Mutating a minibinder against holo-[acyl-carrier-protein] synthase

The target is bacterial holo-[acyl-carrier-protein] synthase.

Target sequence: MIHGIGTDIVKISRIERSLQRTEGFAEKIFVSGEIEYCASKAYPAQHFAANFAMKEAFIKAFGISSAPGMRFHDFALRHYDDGRPFIELGGATKKLFDEKKLKTAHVSISHDTDYAVAFVVIEC

Starting binder: GELSEEELAEALMKAVASYDLHYLLDAVDEEEDKKKYIKRMLKAAKKMAKKDPEAGKQALSMIRRAMEFFNLDDDEELEELLEEVEEAI

Structure prediction before any mutation:
């Protein structure tokens, strides 16, 4: 069964600007593994934007009013060896996810030159 | 120019209605005094919560994430205002 779905589209330039202008932005929003992954890419801002889009899409799929304690830093976009993305939950977010007996949060990512998009489906 | 309380309330209402944080981020992204605008949004969320508690909960969640995005989530004054909005819900 589907608990919820969410999508988010992010201007890559907004994320790039925040990375440049806001001290500590990356460390506030992303976990260290996400930062290492994104920084290793030819166009890091594109991947940071995709990671941010995933976090917003997840929150929408979960239910915005039902997630008062969710922090961006509580969960991460990870990748299997074949490059396919998945969501790793931690902290209060994982606790709440498990308490609601949700099964899996599925994610798909796409981006072009200007935008990144994420689509999340949460099974229950 | 400077955003009015009405313009910020409208941005907040659009963000809630569409479940889209980017309406809030767009409203304040280029402003130098982001804390001032976040305070105004919190006041708008309090008024919204008195009329529609569910909309108020959604507004508060979105403002909290905007605060995190702009690295304002540990500001003492904003935390006090956030608690006032929660009490209104």
């Amino acid at each position: 069964m589907i608990h919820g779905i969410g999508t988010d589209i992010v201007k890559i330039s907004r994320i790039e600007r925040s990375l440049q202008r806001t001290e500590g932005f990356a460390e506030k929003i992303f976990v260290s593994g996400e930062i290492e992954y994104c920084a290793s890419k030819a166009y890091p801002a594109q991947h940071f934007a995709a990671n941010f889009a995933m976090k917003e899409a997840f929150i929408k799929a979960f239910g915005i009013s039902s997630a008062p304690g969710m922090r961006f830093h509580d969960f991460a976009l990870r990748h299997y060896d074949d490059g396919r993305p998945f969501i790793e939950l931690g902290g209060a977010t994982k606790k709440l996810f498990d308490e609601k007996k949700l099964k899996t949060a599925h994610v798909s990512i796409s981006h072009d030159t200007d935008y990144a998009v994420a689509f999340v489906v949460i099974e229950c | 120019g400077e955003l009015s309380e009405e313009e910020l309330a409208e941005a907040l209402m659009k963000a809630v209605a569409s479940y889209d944080l980017h309406y809030l981020l767009d409203a304040v992204d280029e402003e130098e005094d982001k804390k001032k605008y976040i305070k105004r949004m919190l006041k708008a969320a309090k008024k919204m919560a008195k009329k529609d508690p569910e909309a108020g909960k959604q507004a508060l969640s979105m403002i909290r994430r905007a605060m995190e995005f702009f690295n304002l989530d540990d500001d003492e004054e904003l935390e006090e205002l956030l608690e006032e909005v929660e009490e209104a819900i």

All structures and effects here come from computation, not from experiment.

Step 1 mutates the binder's Lys34 to Arg, Ala44 to Met, and Phe69 and Phe70 to Tyr. Only Phe69 has steady contacts, with the target's Arg14, Ile15, Phe25 and Phe52. Against the starting binder, the predicted advantage goes to the variant, which becomes the working design. Tyr69 stays against both target phenylalanines and hydrogen bonds to Ser18, while binder Arg34 and Tyr70 graze target Thr22. A ring with a polar tip probably suits this site, though the credit is shared.

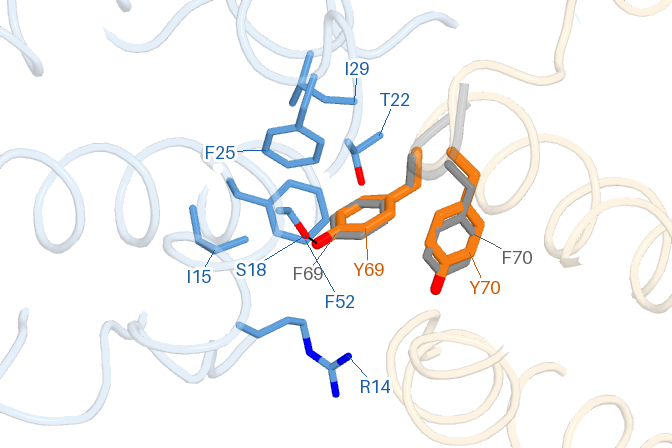
Phe69 and Phe70 to Tyr near target Ser18, Thr22, Phe25 and Phe52, with old side chains gray, new ones orange and target residues blue. These views use one predicted model apiece and draw its polar contacts as dashes; a bond that most other predictions lack is treated as absent in the text.

Step 2 tries Arg65 to Ile, Glu68 to Ala, Tyr69 to Ser and Glu86 to Asp. Besides Tyr69's contacts, this involves Arg65's salt bridge to target Glu56 and Glu68's hold on target Lys28, Arg71 and Phe72. Predicted binding gets much worse. No reliable bound arrangement emerges, plausibly because neighboring interface side chains all shrink together.

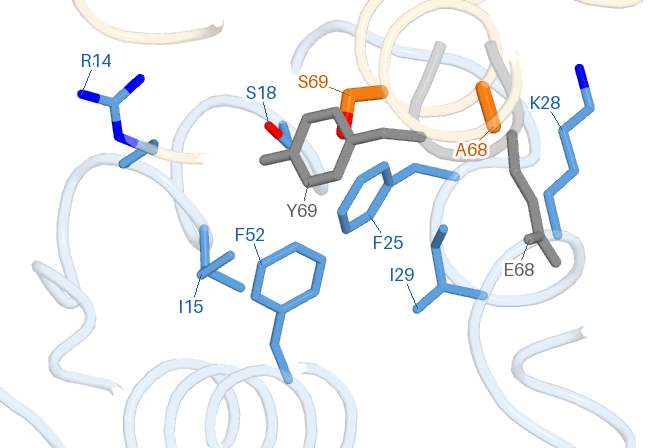
Tyr69 to Ser and Glu68 to Ala, with target Phe25, Lys28 and Phe52.

Step 3 changes His22 to Arg, Leu25 to Val, Asp26 to Ser and Glu68 to Ala. His22 hydrogen bonds to target Asp8, Leu25 and Asp26 engage target Arg14, and Glu68 binds the backbone of target Phe72. Afterward, the computed affinity is far lower. The placement is again too uncertain to read contacts from, though both this step and the previous one remove Glu68.

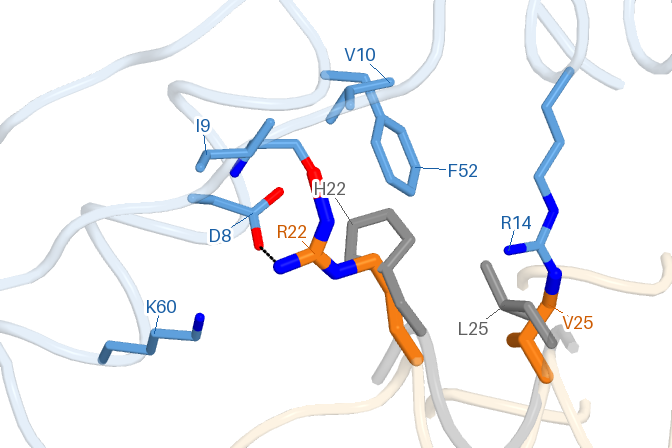
His22 to Arg and Leu25 to Val, with target Asp8, Val10 and Arg14.

Step 4 combines Leu25 to Ile, Arg65 to Lys, Asp73 to Ala and Glu86 to Gln. Leu25 leans on target Arg14, Arg65 pairs with target Glu56, Asp73 pairs with target Lys28 and Arg71, and Glu86 has no steady partner. These changes sharply decrease predicted affinity. Ile25 and Lys65 still pack, but the salt bridges from positions 65 and 73 disappear, which may account for the drop.

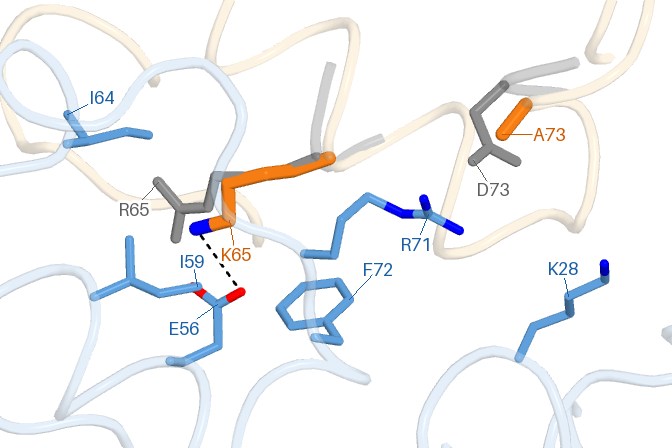
Arg65 to Lys and Asp73 to Ala, with target Lys28, Glu56 and Arg71.

Step 5 takes Gln58 to Ile and Ile63 to Leu. Only Gln58 touches the target, at Ile64. The complex is predicted to form more readily, and both mutations are kept. Ile58 offers that isoleucine a hydrophobic partner, while binder Lys57 settles on target Ser65, and binder Leu60 and Ser61 on target Pro68. Leu63 makes no steady contact but could help indirectly.

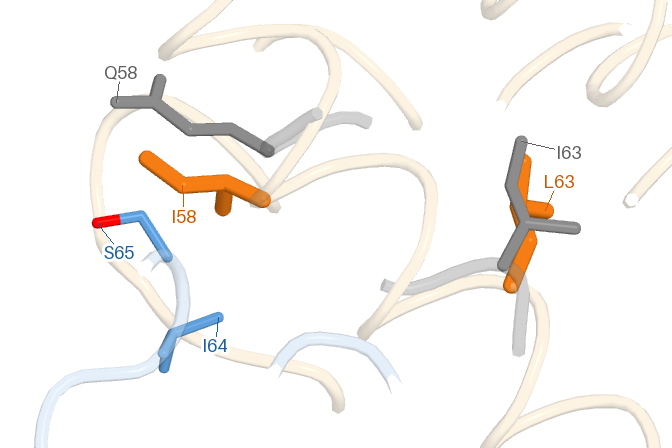
Gln58 to Ile and Ile63 to Leu, with target Ile64 and Ser65.

Step 6 tries Leu21 to Phe, Leu60 to Met, Arg65 to Lys and Asn71 to Ser. In order, the old residues contact the target's Glu56, Pro68, Glu56 with Ile59 and Phe72, and Glu23 backbone. In predicted binding, the working design has the advantage. Most contacts survive and Phe21 adds target Phe52, but Lys65 loses target Ile59. Since its salt bridge remains, charge alone may not replace arginine here.

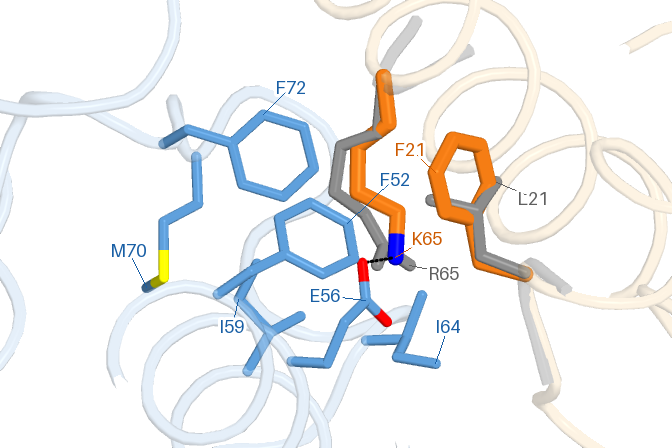
Arg65 to Lys and Leu21 to Phe, with target Phe52, Glu56, Ile59 and Phe72.

Step 7 changes Lys57 to Met and Ile58 to Leu, which rest on target Ser65 and Ile64 respectively. Modelled binding gets worse. Both contacts persist and Met57 reaches target Pro68, but binder Leu60 leaves that proline and binder Glu54 loses its hydrogen bond to target Ser65. This patch seems sensitive to shape as well as hydrophobicity.

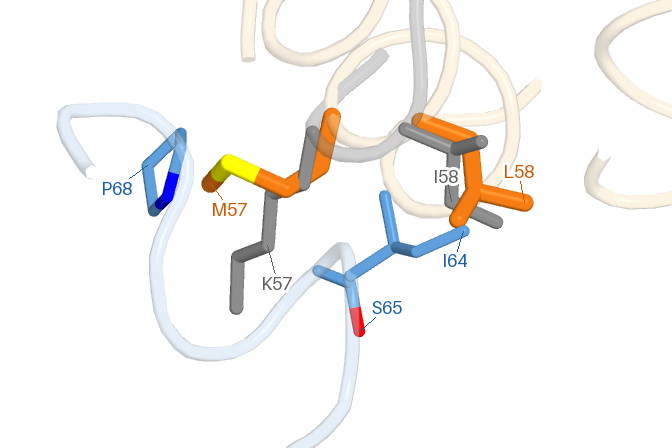
Lys57 to Met and Ile58 to Leu, with target Ile64, Ser65 and Pro68.

Step 8 pairs Asp26 to Tyr with Ile58 to Asn. Asp26 forms a salt bridge with target Arg14, and Ile58 lies against target Ile64. The expected affinity is much lower. Tyr26 still packs against the arginine, whereas Asn58 only brushes target Ile64 and Ser65. A short polar side chain at this hydrophobic contact is a likely cause.

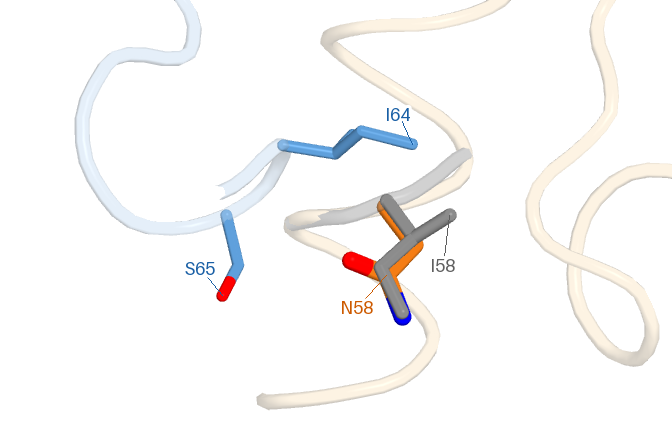
Ile58 to Asn, with target Ile64 and Ser65.

Step 9 makes Asp29 to Met, Ile58 to Arg, Leu60 to Val and Arg65 to His. The originals contact the target's Arg14 and Arg17, Ile64, Pro68, and Glu56, respectively. Together the mutations greatly reduce predicted affinity. Met29 and His65 keep some packing but no salt bridges, Arg58 hardly reaches the target, and Val60 loses contact. Any of these losses could contribute.

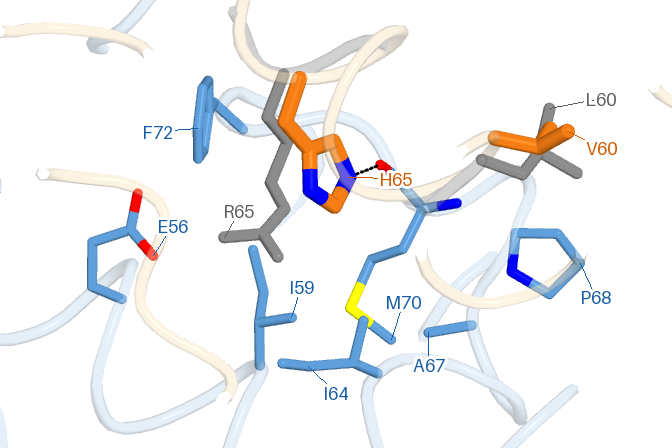
Arg65 to His and Leu60 to Val, with target Glu56, Ile59, Pro68 and Phe72.

Step 10 changes Tyr19 to Phe and Asp29 to Leu. Tyr19 sits on target Ile64, and Asp29 bridges target Arg14 and Arg17. The complex is predicted to form far less readily. Phe19 keeps its contact, but Leu29 only skims the arginines, so the missing negative charge is the likelier explanation.

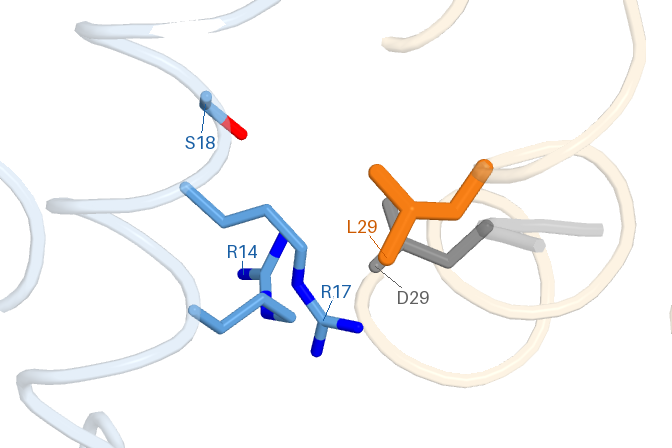
Asp29 to Leu, with target Arg14, Arg17 and Ser18.

Step 11 tries Arg64 to Tyr and Asn71 to Arg. Arg64 contacts target Pro68 and Gly69 and lies near the like-charged target Arg71, while Asn71 hydrogen bonds to the backbone of target Glu23. The working design comes out ahead in predicted binding. Tyr64 loses its backbone hydrogen bond, and binder Leu60 and Ser61 leave target Pro68. The binder's new Arg71 gains packing, but against target Lys28, where its charge may be unwelcome.

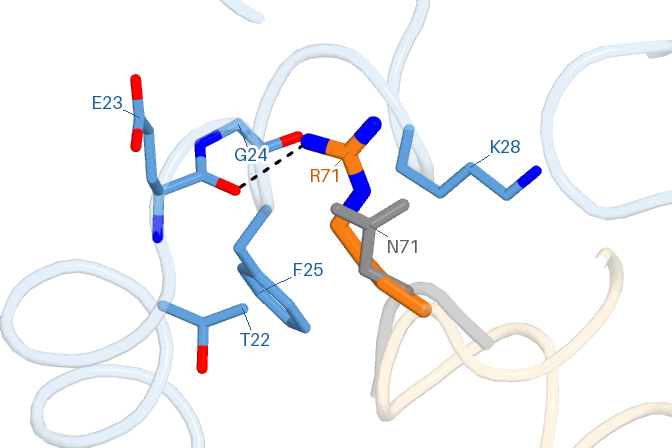
Asn71 to Arg, with target Thr22, Glu23 and Lys28.

Step 12 takes Leu21 to Ala and Arg64 to Gln. Leu21 rests on target Glu56, and Arg64 hydrogen bonds to the backbone of target Pro68, close to target Arg71. Predicted binding gets better, and the pair carries forward. Gln64 bonds to the backbone of target Gly69, probably with less repulsion. Ala21 makes little contact, but binder Ser61 and Met62 now meet target Ile64. The gain comes despite binder Arg65 losing its salt bridge to target Glu56, so that bridge looks dispensable.

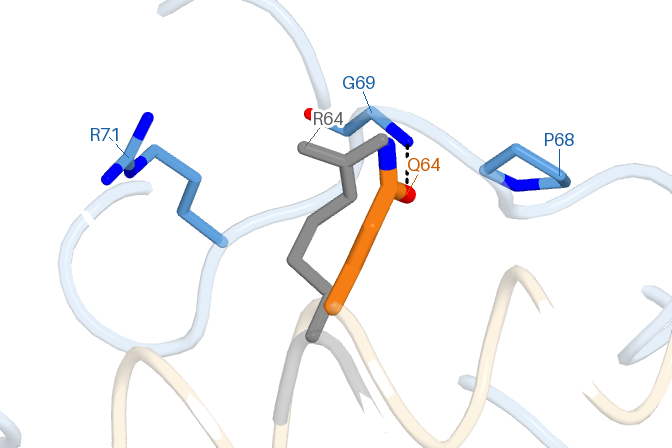
Arg64 to Gln, with target Pro68, Gly69 and Arg71.

Step 13 combines Ala21 to Gly, Asp29 to Asn, Glu30 to Ala and Tyr69 to Val. Ala21 grazes target Glu56, the acids face target Arg17 and Arg21, and Tyr69 contacts target Arg14, Ser18, Phe25, Phe52 and Phe72. The computed affinity is far lower afterward. Only Val69 keeps steady contact, with target Phe25 and Phe52. Losing both the acids and the tyrosine's reach probably explains it.

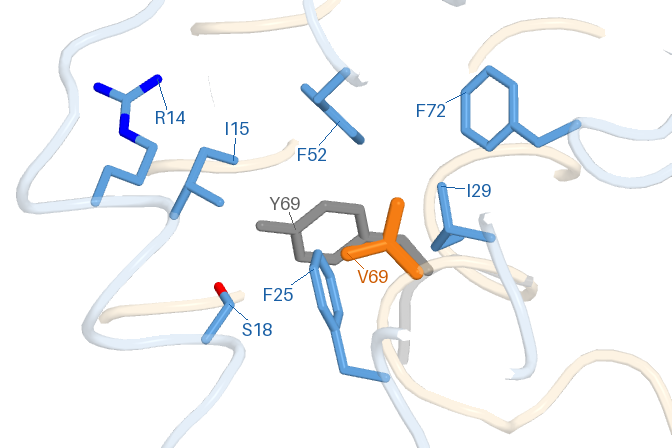
Tyr69 to Val, with target Arg14, Ser18, Phe25, Phe52 and Phe72.

Step 14 changes Asp20 to Asn and Glu54 to Asp. Asp20 sits near the like-charged target Asp8, and Glu54 hydrogen bonds to target Ser65. The pair decreases predicted affinity. Asn20 removes the charge conflict, but Asp54 appears too short to reach the serine, which may outweigh any relief.

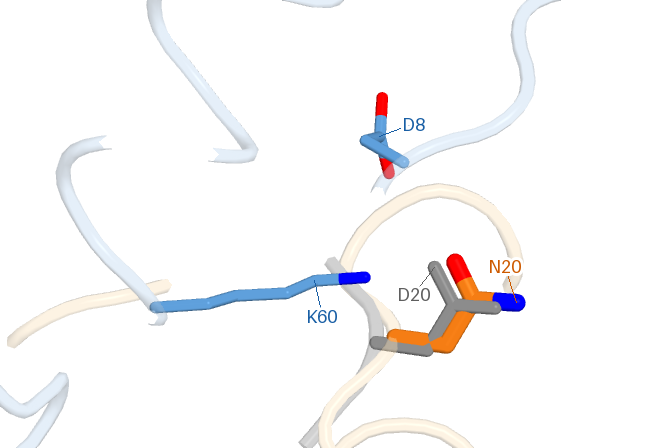
Asp20 to Asn, with target Asp8 and Lys60.

Step 15 makes Leu25 and Asp26 to Tyr, Tyr70 back to Phe, and Asn71 to Ala. Leu25 and Asp26 engage target Arg14, Tyr70 has no steady partner, and Asn71 brushes target Lys28. The complex is predicted to form more readily, making this the working design. Tyr25 packs against target Phe52 and hydrogen bonds to target Glu56, Tyr26 covers target Arg14, and Ala71 meets target Lys28. The rings may fill this surface better. Tyr26 also appeared in step 8, which strengthens the suspicion against Asn58 there.

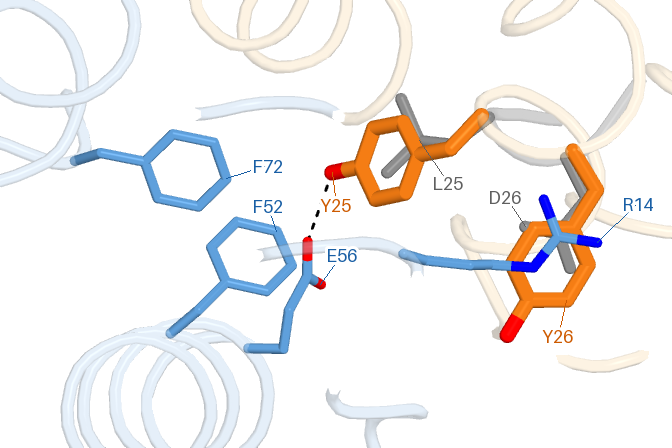
Leu25 and Asp26 to Tyr, with target Arg14, Phe52 and Glu56.

Step 16 tries Tyr19 to Phe, Met62 to Phe, Gln64 to His and Glu68 to Asp. Tyr19 and Met62 touch target Ile64, while Gln64 and Glu68 bond to the backbone of target Gly69 and Phe72. Predicted binding strongly favors the working design. Asp68 forms a salt bridge with target Arg71, but Phe62 loses contact and positions 64, 65 and 68 lose their hydrogen bonds to the target backbone. Those bonds seem to matter more than the new charge pair.

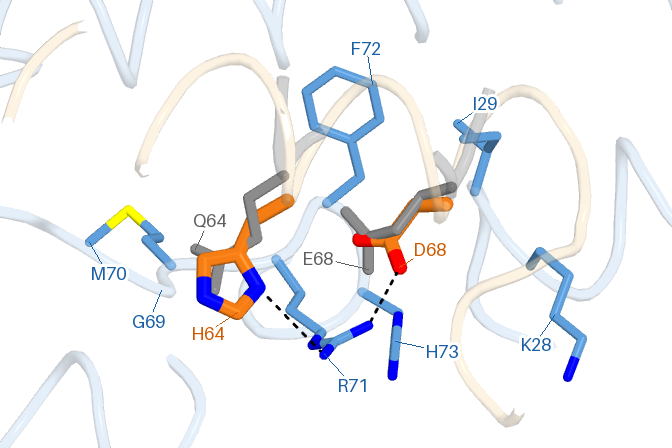
Glu68 to Asp and Gln64 to His, with target Gly69, Arg71 and Phe72.

Step 17 changes Ser61 to Asn, Gln64 to Glu, and Glu79 and Glu86 to Lys. Ser61 contacts target Ile64 and Pro68, Gln64 bonds to target Gly69, Glu79 grazes target Arg71, and Glu86 is free. Modelled binding gets much worse. Glu64 keeps its hydrogen bond, but Asn61 loses the one to the target backbone, and neighboring binder residues leave target Ser65 and Pro68. The larger side chain at 61 may pry this patch apart.

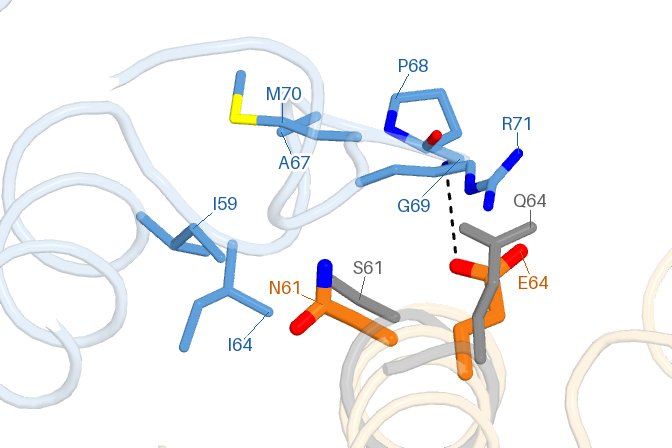
Ser61 to Asn and Gln64 to Glu, with target Ile64, Pro68 and Gly69.

The best design is the one from step 15, which also builds on steps 1, 5 and 12. It is predicted to bind far better than the starting binder, with a confidently modelled interface.

Final binder: GELSEEELAEALMKAVASYDAHYLYYAVDEEEDRKKYIKRMLKMAKKMAKKDPEAGKIALSMLQRAMEYFALDDDEELEELLEEVEEAI

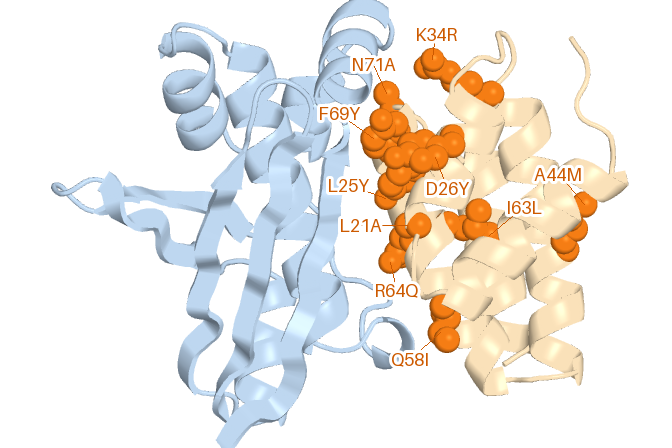
The final complex, with the target pale blue, the binder pale orange and side chains that differ from the start as orange spheres.

Every step changes several residues, so single-position advice is inference. The predictions favor tyrosines at binder positions 25, 26 and 69, covering the target's Phe25, Phe52 and Arg14 and hydrogen bonding to its Ser18 and Glu56. They favor acids at binder positions 29 and 30 for target Arg14, Arg17 and Arg21, and at 73 for target Lys28. Along the target stretch from Ile64 to Phe72, they favor the binder's hydrophobic Ile58 and Leu60, small Ser61, neutral Gln64, and long Glu54, Arg65 and Glu68, with the polar side chains making hydrogen bonds, mostly to target backbone. They disfavor neutralizing Asp29, putting a polar residue at 58, shrinking 68 or 69, and replacing Arg65, even with lysine.